# Substitutions in a minibinder against a Methanomethylovorans transcriptional repressor

The target is a transcriptional repressor from an unclassified Methanomethylovorans, or possibly one domain of it: MTETQYIDKKIISAFRENNLKVTPQRMAIAKYVLNNCEHPTAKRIYQEIRRAYPTVSLATIYATLRVLKEVGLLQELSLPDGQSRFDPNLEPHAHLICVKCGDITDWEDPLLSELVSNISNDAHFIVSASGLNLSGVCRKCQEDENT

The starting design is a 94-residue minibinder: SRFVDDFIRFLAEEEPDIAQALANDPEYQRRLAEAIGQDDLDEALDRGLAVVDDAAHKLLGQIPGLSEDEFERLFQQILDAFAEAFKLVLKARR

The two are predicted to dock like this:
């Protein structure tokens, strides 16, 4: 089974579990966001889907994203003063958030997974979601300040 | 219709401004009645989502200086209230 076929199967299962038909628009939205590690906003997803489906509404984008979150295929990054971003990577990892440009970079470290596992075991707590958000200034924005 | 009136009343509990916009516009009410009347649940939801999308863009577009972040938050709040009220009315319709 190819990576694309595996993602398609997961999407189909998600909609069926919610008693929703798999429409071309819903499939396109889900495939875009589940294959997108650049933390898109709903507006960005909307702009991309409109290229193939000009009649898609923003409401349909949000409704589809909500289903993907409810079935555990997608997480929403709720930044304090920013737009929500969407991340298909559900493993423990860090987000490096630039306060100058808004870029979000993933940072993977096995110590994060170990920490979450140790906490879960020691506290007898079932972890359903985890994340570490680090706000700062990215290398590119540091370089722009020096010009 | 009674179902449209009920929907607007339920929606007004959480989002009175959008509910008033729907109550003031017979075209939105006609489209809501058509959506509620669909036998196919997916079609009902899609048509209802299109109505609230149009109404919310019109309402929020009238607010001068609204940032993209503020727009997103308000739009999502409207959609959450819509989903709750619309489910109740679709269930009662059966």
């Amino acid at each position: 089974m190819t990576e694309t076929q595996y993602i398609d199967k997961k999407i189909i299962s998600a909609f069926r579990e919610n008693n929703l038909k798999v429409t071309p628009q819903r499939m396109a939205i889900a495939k875009y966001v589940l294959n997108n590690c650049e933390h898109p906003t709903a507006k960005r997803i909307y702009q991309e889907i409109r290229r193939a489906y000009p009649t898609v509404s923003l409401a349909t984008i949000y409704a589809t994203l909500r289903v993907l979150k409810e079935v555990g295929l997608l997480q929403e990054l709720s930044l304090p003063d920013g737009q929500s971003r969407f991340d298909p990577n559900l493993e423990p990892h860090a987000h490096l958030i630039c306060v100058k440009c808004g870029d979000i970079t993933d940072w993977e470290d096995p110590l994060l997974s170990e920490l979450v596992s140790n906490i879960s075991n020691d506290a007898h707590f079932i972890v359903s979601a985890s994340g570490l958000n680090l706000s700062g200034v990215c290398r590119k924005c540091q370089e722009d300040e020096n010009t | 219709s009674r179902f449209v009136d009920d929907f607007i009343r339920f929606l007004a509990e959480e989002e009175p401004d959008i509910a008033q916009a729907l109550a003031n516009d017979p075209e939105y009410q006609r489209r809501l009645a058509e959506a509620i009347g669909q036998d196919d649940l997916d079609e009902a939801l899609d048509r209802g989502l299109a109505v609230v999308d149009d109404a919310a863009h019109k309402l929020l577009g009238q607010i001068p200086g609204l940032s993209e972040d503020e727009f997103e938050r308000l739009f999502q709040q409207i959609l959450d209230a819509f989903a709750e009220a619309f489910k109740l009315v679709l269930k009662a319709r059966r």

The site on the target includes a helical stretch bearing Leu58, Ala59, Tyr62, Ala63 and Arg66. Around it lie a loop with Asn19, Leu20 and Lys21, the helical residues Arg26 and Lys43, and strands carrying Glu76 and Ser84.

All structures and binding outcomes here come from computation, and none has been measured. Each candidate is built on, and compared with, the best design so far, called the reference. The first reference is the starting design, which cannot be placed on the target with confidence.

## Glu68→Ala and Phe71→Leu

These substitutions remove a charge and an aromatic ring from binder helix 5, where neither has an assignable contact. The candidate scores below the reference and is dropped. Its placement is also uncertain, so contacts cannot explain the loss.

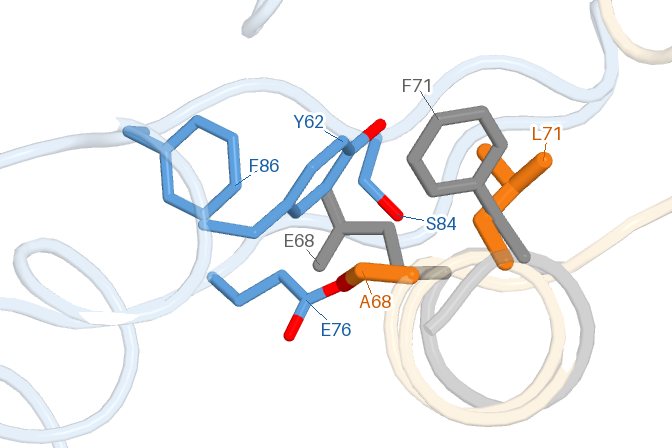
Glu68→Ala and Phe71→Leu near target Tyr62, Glu76, Ser84 and Phe86, with the old binder laid onto the new pose, old side chains gray, new ones orange and target residues blue. In every panel, a dashed line is a polar contact in that particular model; the text follows the consensus of the predictions, so the two can differ.

## Asp42→Leu and Asp53→Tyr

Two aspartates on binder helix 4, with no defined partners, give way to larger, uncharged residues. The modelled interaction gets weaker, and the starting design stays. Again there is no reliable pose to interpret.

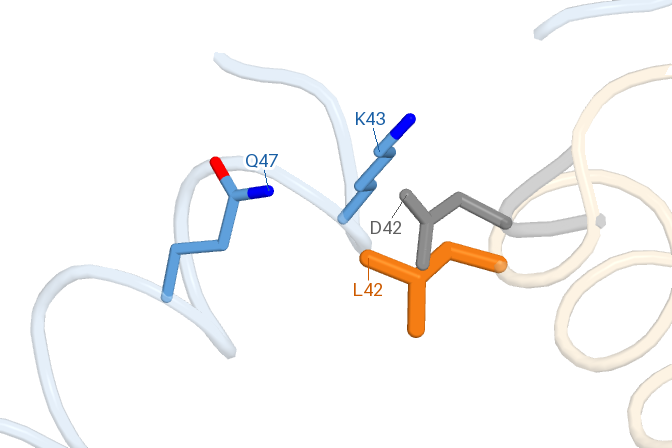
Asp42→Leu near target Lys43 and Gln47, with the old binder laid onto the new pose.

## Leu79→Tyr

Leu79, on binder helix 5 and likewise without assignable contacts, becomes aromatic. This candidate scores far above the starting design and becomes the reference. The binder now has a well-defined pose, with Tyr79 against target Tyr62 and Ala63. A broad ring probably covers the surface beside the small alanine better than leucine can.

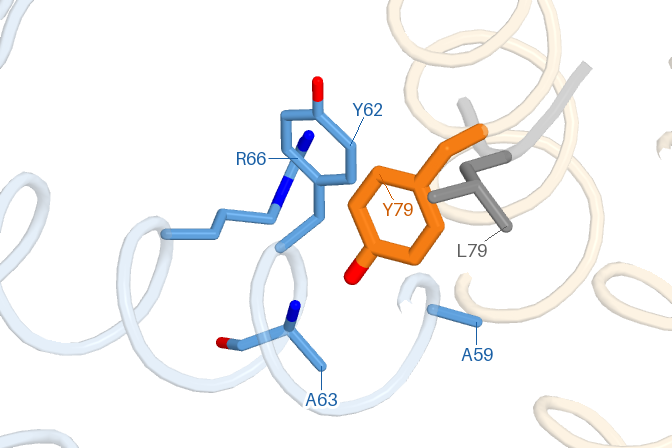
Leu79→Tyr with target Ala59, Tyr62, Ala63 and Arg66.

## Glu84→Asp

Glu84 on binder helix 5 forms a salt bridge with target Arg66, and aspartate shortens it by one methylene. The modelled interaction gets stronger, so Asp84 is carried forward. The bridge persists, and binder Glu72 gains a backbone hydrogen bond to target Tyr62. The shorter acid may give up less freedom on pairing, or let the helix settle differently.

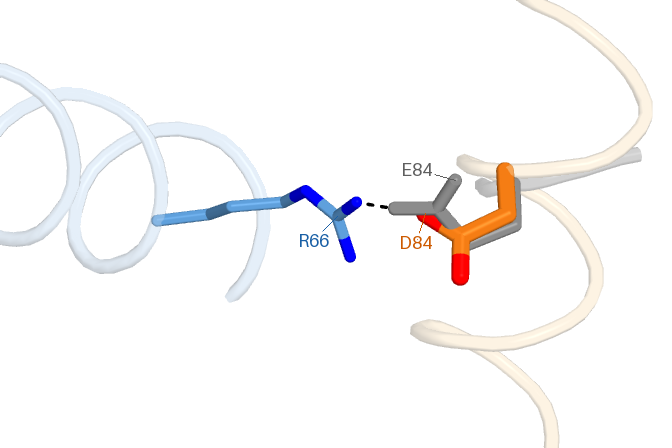
Glu84→Asp beside target Arg66.

## Leu45→Tyr

Leu45 on binder helix 4 rests against target Leu20. With tyrosine there, the candidate scores below the reference, and leucine stays. The ring keeps that contact and also reaches target Ala63, but its bulk or hydroxyl may cost more than the added surface returns.

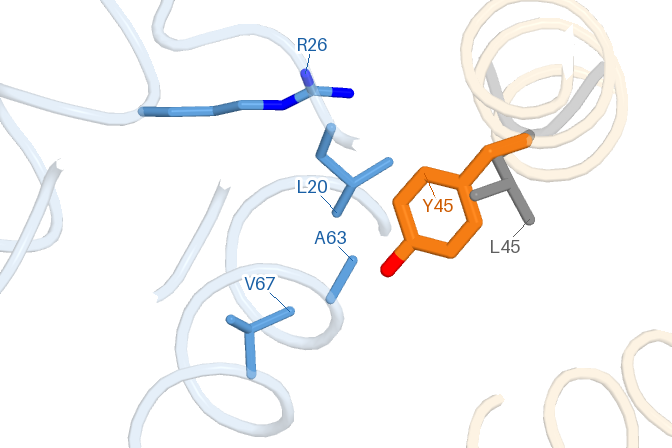
Leu45→Tyr among target Leu20, Arg26, Ala63 and Val67.

## Val52→Ala

Val52 on binder helix 4 only grazes target Ala59. Trimming it to alanine makes the modelled interaction much weaker, and the change is dropped. Ala52 has no persistent target contact, although binder Tyr79 now reaches target Ala59 and binder Lys87 pairs with target Glu70. The contacts hardly explain so large a loss; valine may support the binder's own packing.

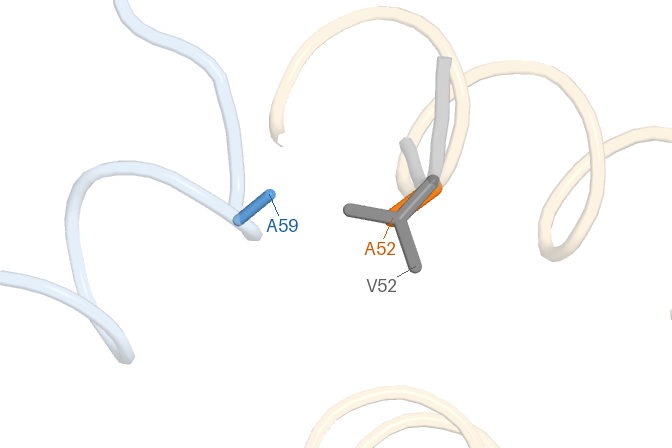
Val52→Ala beside target Ala59.

## Leu45→Lys

Here binder Leu45, the neighbour of target Leu20, becomes a flexible cation. The candidate falls far below the reference and loses its defined pose. Lysine probably suits neither a hydrophobic contact nor a region that includes target Lys21 and Arg26. Together with the tyrosine result, this suggests a preference for a medium-sized nonpolar residue.

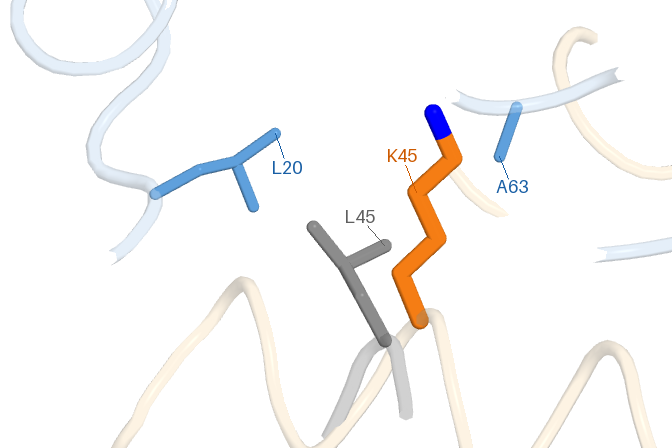
Leu45→Lys laid onto the reference pose, near target Leu20 and Ala63.

## Ala83→Met

Ala83 on binder helix 5 lies against target Arg66, and methionine lengthens it considerably. The modelled interaction weakens sharply, leaving no trustworthy placement. There is probably little room here, and extra bulk could displace the arginine from its acidic partners.

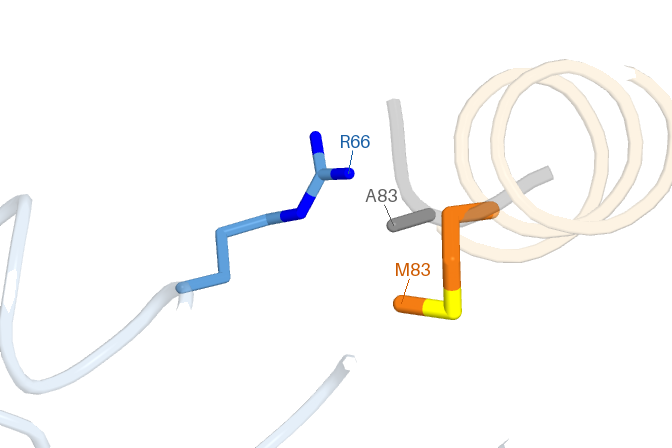
Ala83→Met beside target Arg66.

## Leu49→Gln and Asp53→Tyr

On binder helix 4, Leu49 covers target Ala59 and Ala63. Binder Asp53 touches target Ser57 and Ala59 and hydrogen-bonds to the backbone of Leu58 and Ala59. Replacing them with glutamine and tyrosine puts the candidate far below the reference, with an uncertain pose. Glutamine brings polarity to a nonpolar patch, while tyrosine is unlikely to reproduce what looks like an aspartate capping the target helix. Either could be responsible.

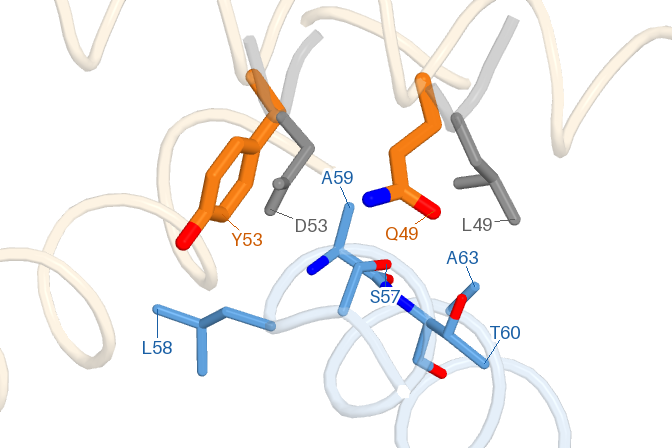
Leu49→Gln and Asp53→Tyr laid onto the reference pose, with target Ser57, Leu58, Ala59, Thr60 and Ala63.

## Asp42→Glu and Asp53→Tyr

Binder Asp42 is lengthened to glutamate, while tyrosine again replaces the backbone-binding Asp53. Asp42 sits against target Leu20 and Lys21, hydrogen-bonds to the Lys21 backbone and pairs with target Arg26. The modelled interaction becomes much weaker, and no dependable pose remains. Keeping the charge at 42 may not preserve the geometry, but the loss of Asp53 could suffice alone.

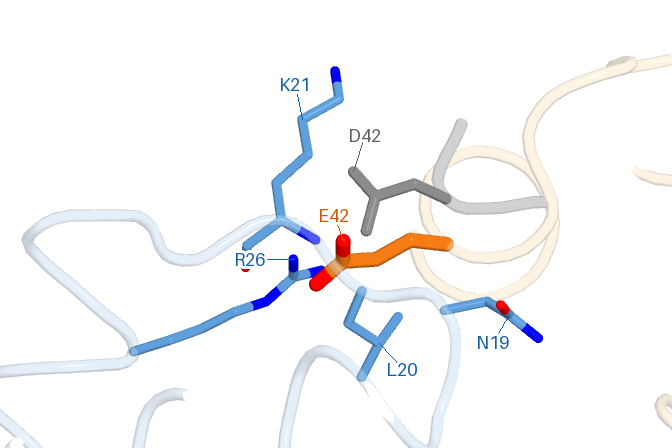
Asp42→Glu laid onto the reference pose, with target Asn19, Leu20, Lys21 and Arg26.

## Glu72→Pro

Glu72 on binder helix 5 hydrogen-bonds to the backbone of target Ala42 and Lys43, leans on that lysine, and has a backbone hydrogen bond to target Tyr62. The proline candidate scores far below the reference and cannot be placed reliably. Proline removes both the carboxylate and the backbone NH, so it probably loses those interactions and may distort the helix too.

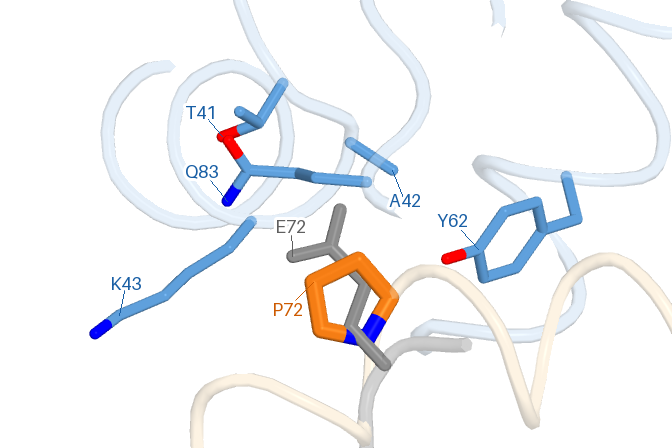
Glu72→Pro laid onto the reference pose, near target Thr41, Ala42, Lys43, Tyr62 and Gln83.

## Phe75→Ile

Phe75 on binder helix 5 nestles against target Leu58, Ala59 and Tyr62. With isoleucine, the modelled interaction is far weaker and the pose becomes uncertain. Hydrophobicity alone seems insufficient, since a short, branched side chain lacks the ring's reach and flat face.

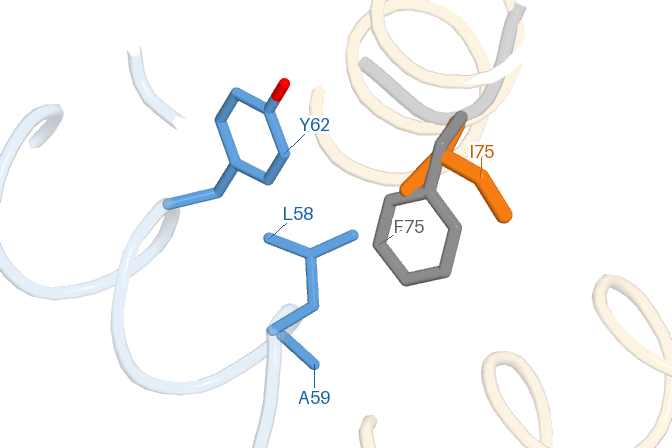
Phe75→Ile laid onto the reference pose, with target Leu58, Ala59 and Tyr62.

## Leu41→Val and Phe75→Leu

Leu41 on binder helix 4, which touches target Asn19, shrinks to valine, and leucine replaces binder Phe75 against the target helix. This candidate lands far below the reference, without a clear placement. A need for the ring at 75 would fit both this and the isoleucine result, though Val41 may contribute.

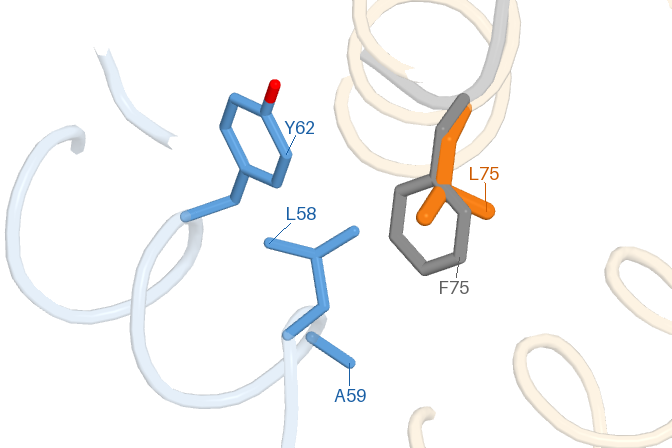
Phe75→Leu laid onto the reference pose, with target Leu58, Ala59 and Tyr62.

## Asp42→Ser and Asp46→Tyr

Both aspartates on binder helix 4 pair with target Arg26, and Asp42 also holds the target loop at Leu20 and Lys21. Changing them to serine and tyrosine greatly weakens the modelled interaction and leaves the pose unresolved. Loss of the acids facing the arginine is a plausible cause, but their shares cannot be separated.

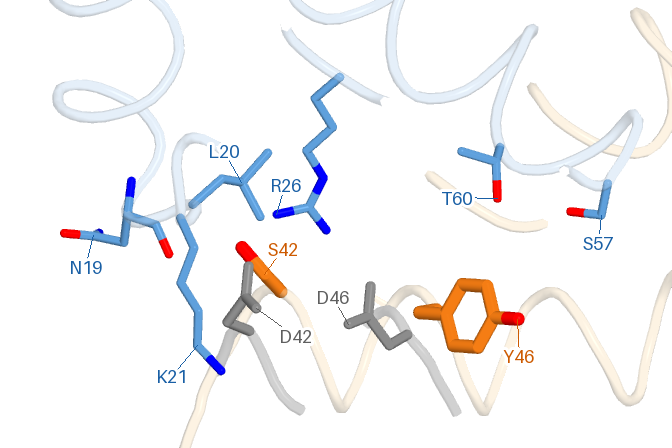
Asp42→Ser and Asp46→Tyr laid onto the reference pose, with target residues including Leu20, Lys21 and Arg26.

## Asp40→Tyr and Tyr79→Phe

Asp40, in a binder loop that just brushes target Lys21, becomes tyrosine, while binder Tyr79, against target Tyr62 and Ala63, loses its hydroxyl. The candidate scores far below the reference. Phe79 keeps the same partners, Tyr40 finds no lasting one, and binder Lys87 gains a salt bridge with target Glu70. These contacts leave the loss unexplained, although removing an acid near a lysine may matter.

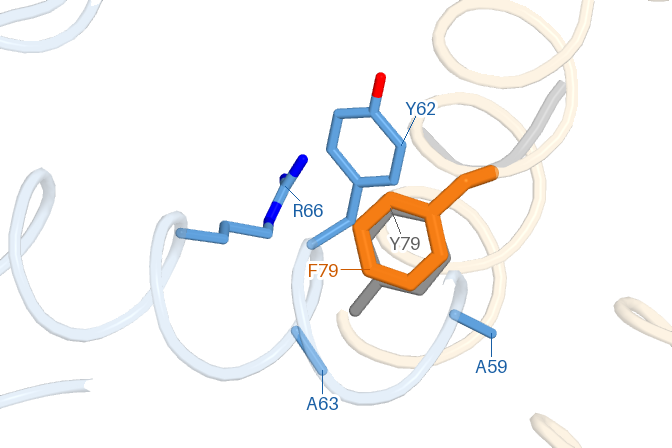
Tyr79→Phe with target Ala59, Tyr62, Ala63 and Arg66.

## Gln76→Lys and Tyr79→Phe

Gln76 on binder helix 5 touches target Tyr62 and hydrogen-bonds to target Glu76 and Ser84. It becomes lysine, alongside the same hydroxyl removal at binder position 79. The modelled interaction gets stronger, and both substitutions enter the reference.

Lys76 lies against target Tyr62 and Ser84 and forms a salt bridge with target Glu76, despite the like charge of target Lys69 nearby. Phe79 reaches target Ala59 as well as Tyr62 and Ala63. Elsewhere, binder Leu41 gains contact with target Leu20, and binder Glu72 loses its backbone hydrogen bond to target Tyr62. The new charge pair and the ring's packing may both help, but neither is isolated. Since Phe79 is tolerated here, Tyr40 looks the likelier liability in the preceding candidate.

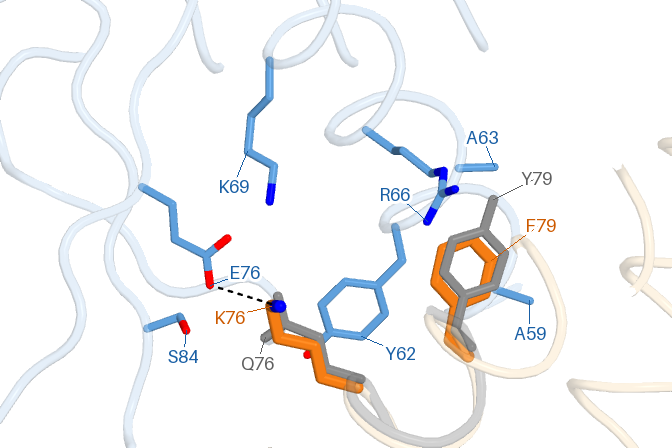
Gln76→Lys and Tyr79→Phe with target residues including Ala59, Tyr62, Ala63, Lys69, Glu76 and Ser84.

## Phe75→Glu and Phe79→Glu

These binder rings together cover target Leu58, Ala59, Tyr62 and Ala63, and both become acids. The candidate drops far below the reference and has no reliable pose. Although the site is rich in basic residues, this patch is largely nonpolar, and burying carboxylates on it is probably costly.

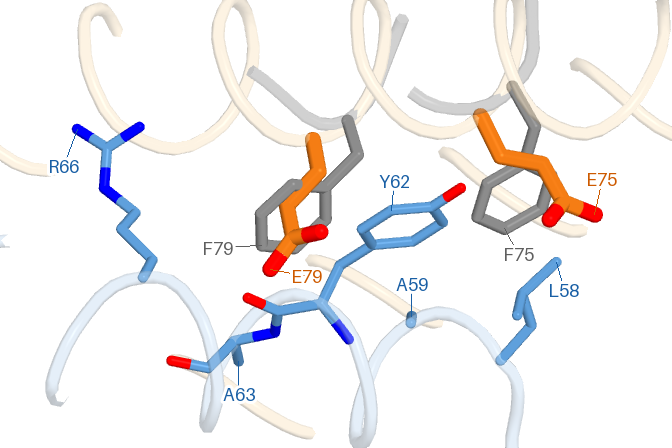
Phe75→Glu and Phe79→Glu laid onto the reference pose, with target Leu58, Ala59, Tyr62, Ala63 and Arg66.

## Leu41→Gln and Leu49→Ile

Binder Leu41 touches target Asn19 and Leu20, and binder Leu49 covers target Ala59 and Ala63. With glutamine and isoleucine in their places, the candidate scores about level with the reference, which is retained. Gln41 hydrogen-bonds to the backbone of target Asn18, Ile49 keeps both alanine contacts, and binder Asp80 loses its salt bridge with target Arg66. The substitutions may each be mild, or their effects may cancel.

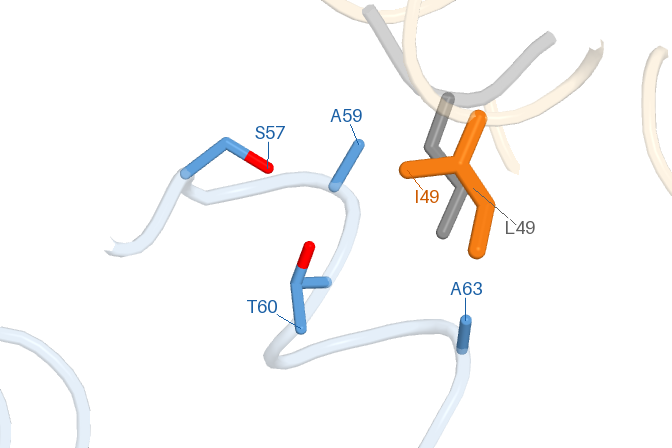
Leu49→Ile with target Ser57, Ala59, Thr60 and Ala63.

## The final design: Gln76→Lys, Leu79→Phe and Glu84→Asp

The best design overall scores far above the start and has a confidently predicted interface: SRFVDDFIRFLAEEEPDIAQALANDPEYQRRLAEAIGQDDLDEALDRGLAVVDDAAHKLLGQIPGLSEDEFERLFKQIFDAFADAFKLVLKARR

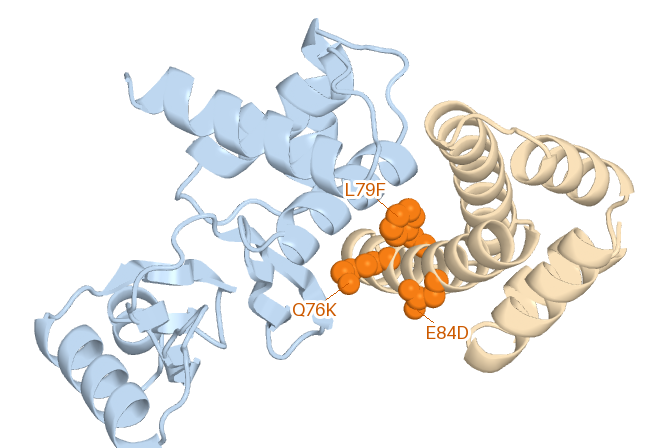
The whole final complex, with the target pale blue, the binder pale orange and side chains that differ from the start as orange spheres.

## What this target wants from a binder

The predictions favor a nonpolar centre over target Leu58, Ala59, Tyr62 and Ala63. Binder positions 75 and 79 do best with aromatic rings: phenylalanine at 75, and phenylalanine or tyrosine at 79. An aliphatic residue at 49 completes this patch, while binder Leu45 meets target Leu20.

Around that centre, the favored design matches the target's polar groups. Binder Asp40 pairs with target Lys21, binder Asp42 and Asp46 with target Arg26, and binder Glu68 with target Lys43. Binder Asp80 and Asp84 engage target Arg66, with aspartate preferred to glutamate at 84. Binder Asp53 and Glu72 hydrogen-bond to the target backbone, and binder Lys76 meets target Glu76. Support for most of these polar roles comes from modelled contacts or paired substitutions, so their individual value is less certain.

The predictions disfavor aliphatic or acidic replacements for the central rings, tyrosine or lysine at 45, and combinations that strip aspartates from helix 4. They also argue against proline at 72, a bulky residue at 83, and trimming Val52, even though it scarcely meets the target.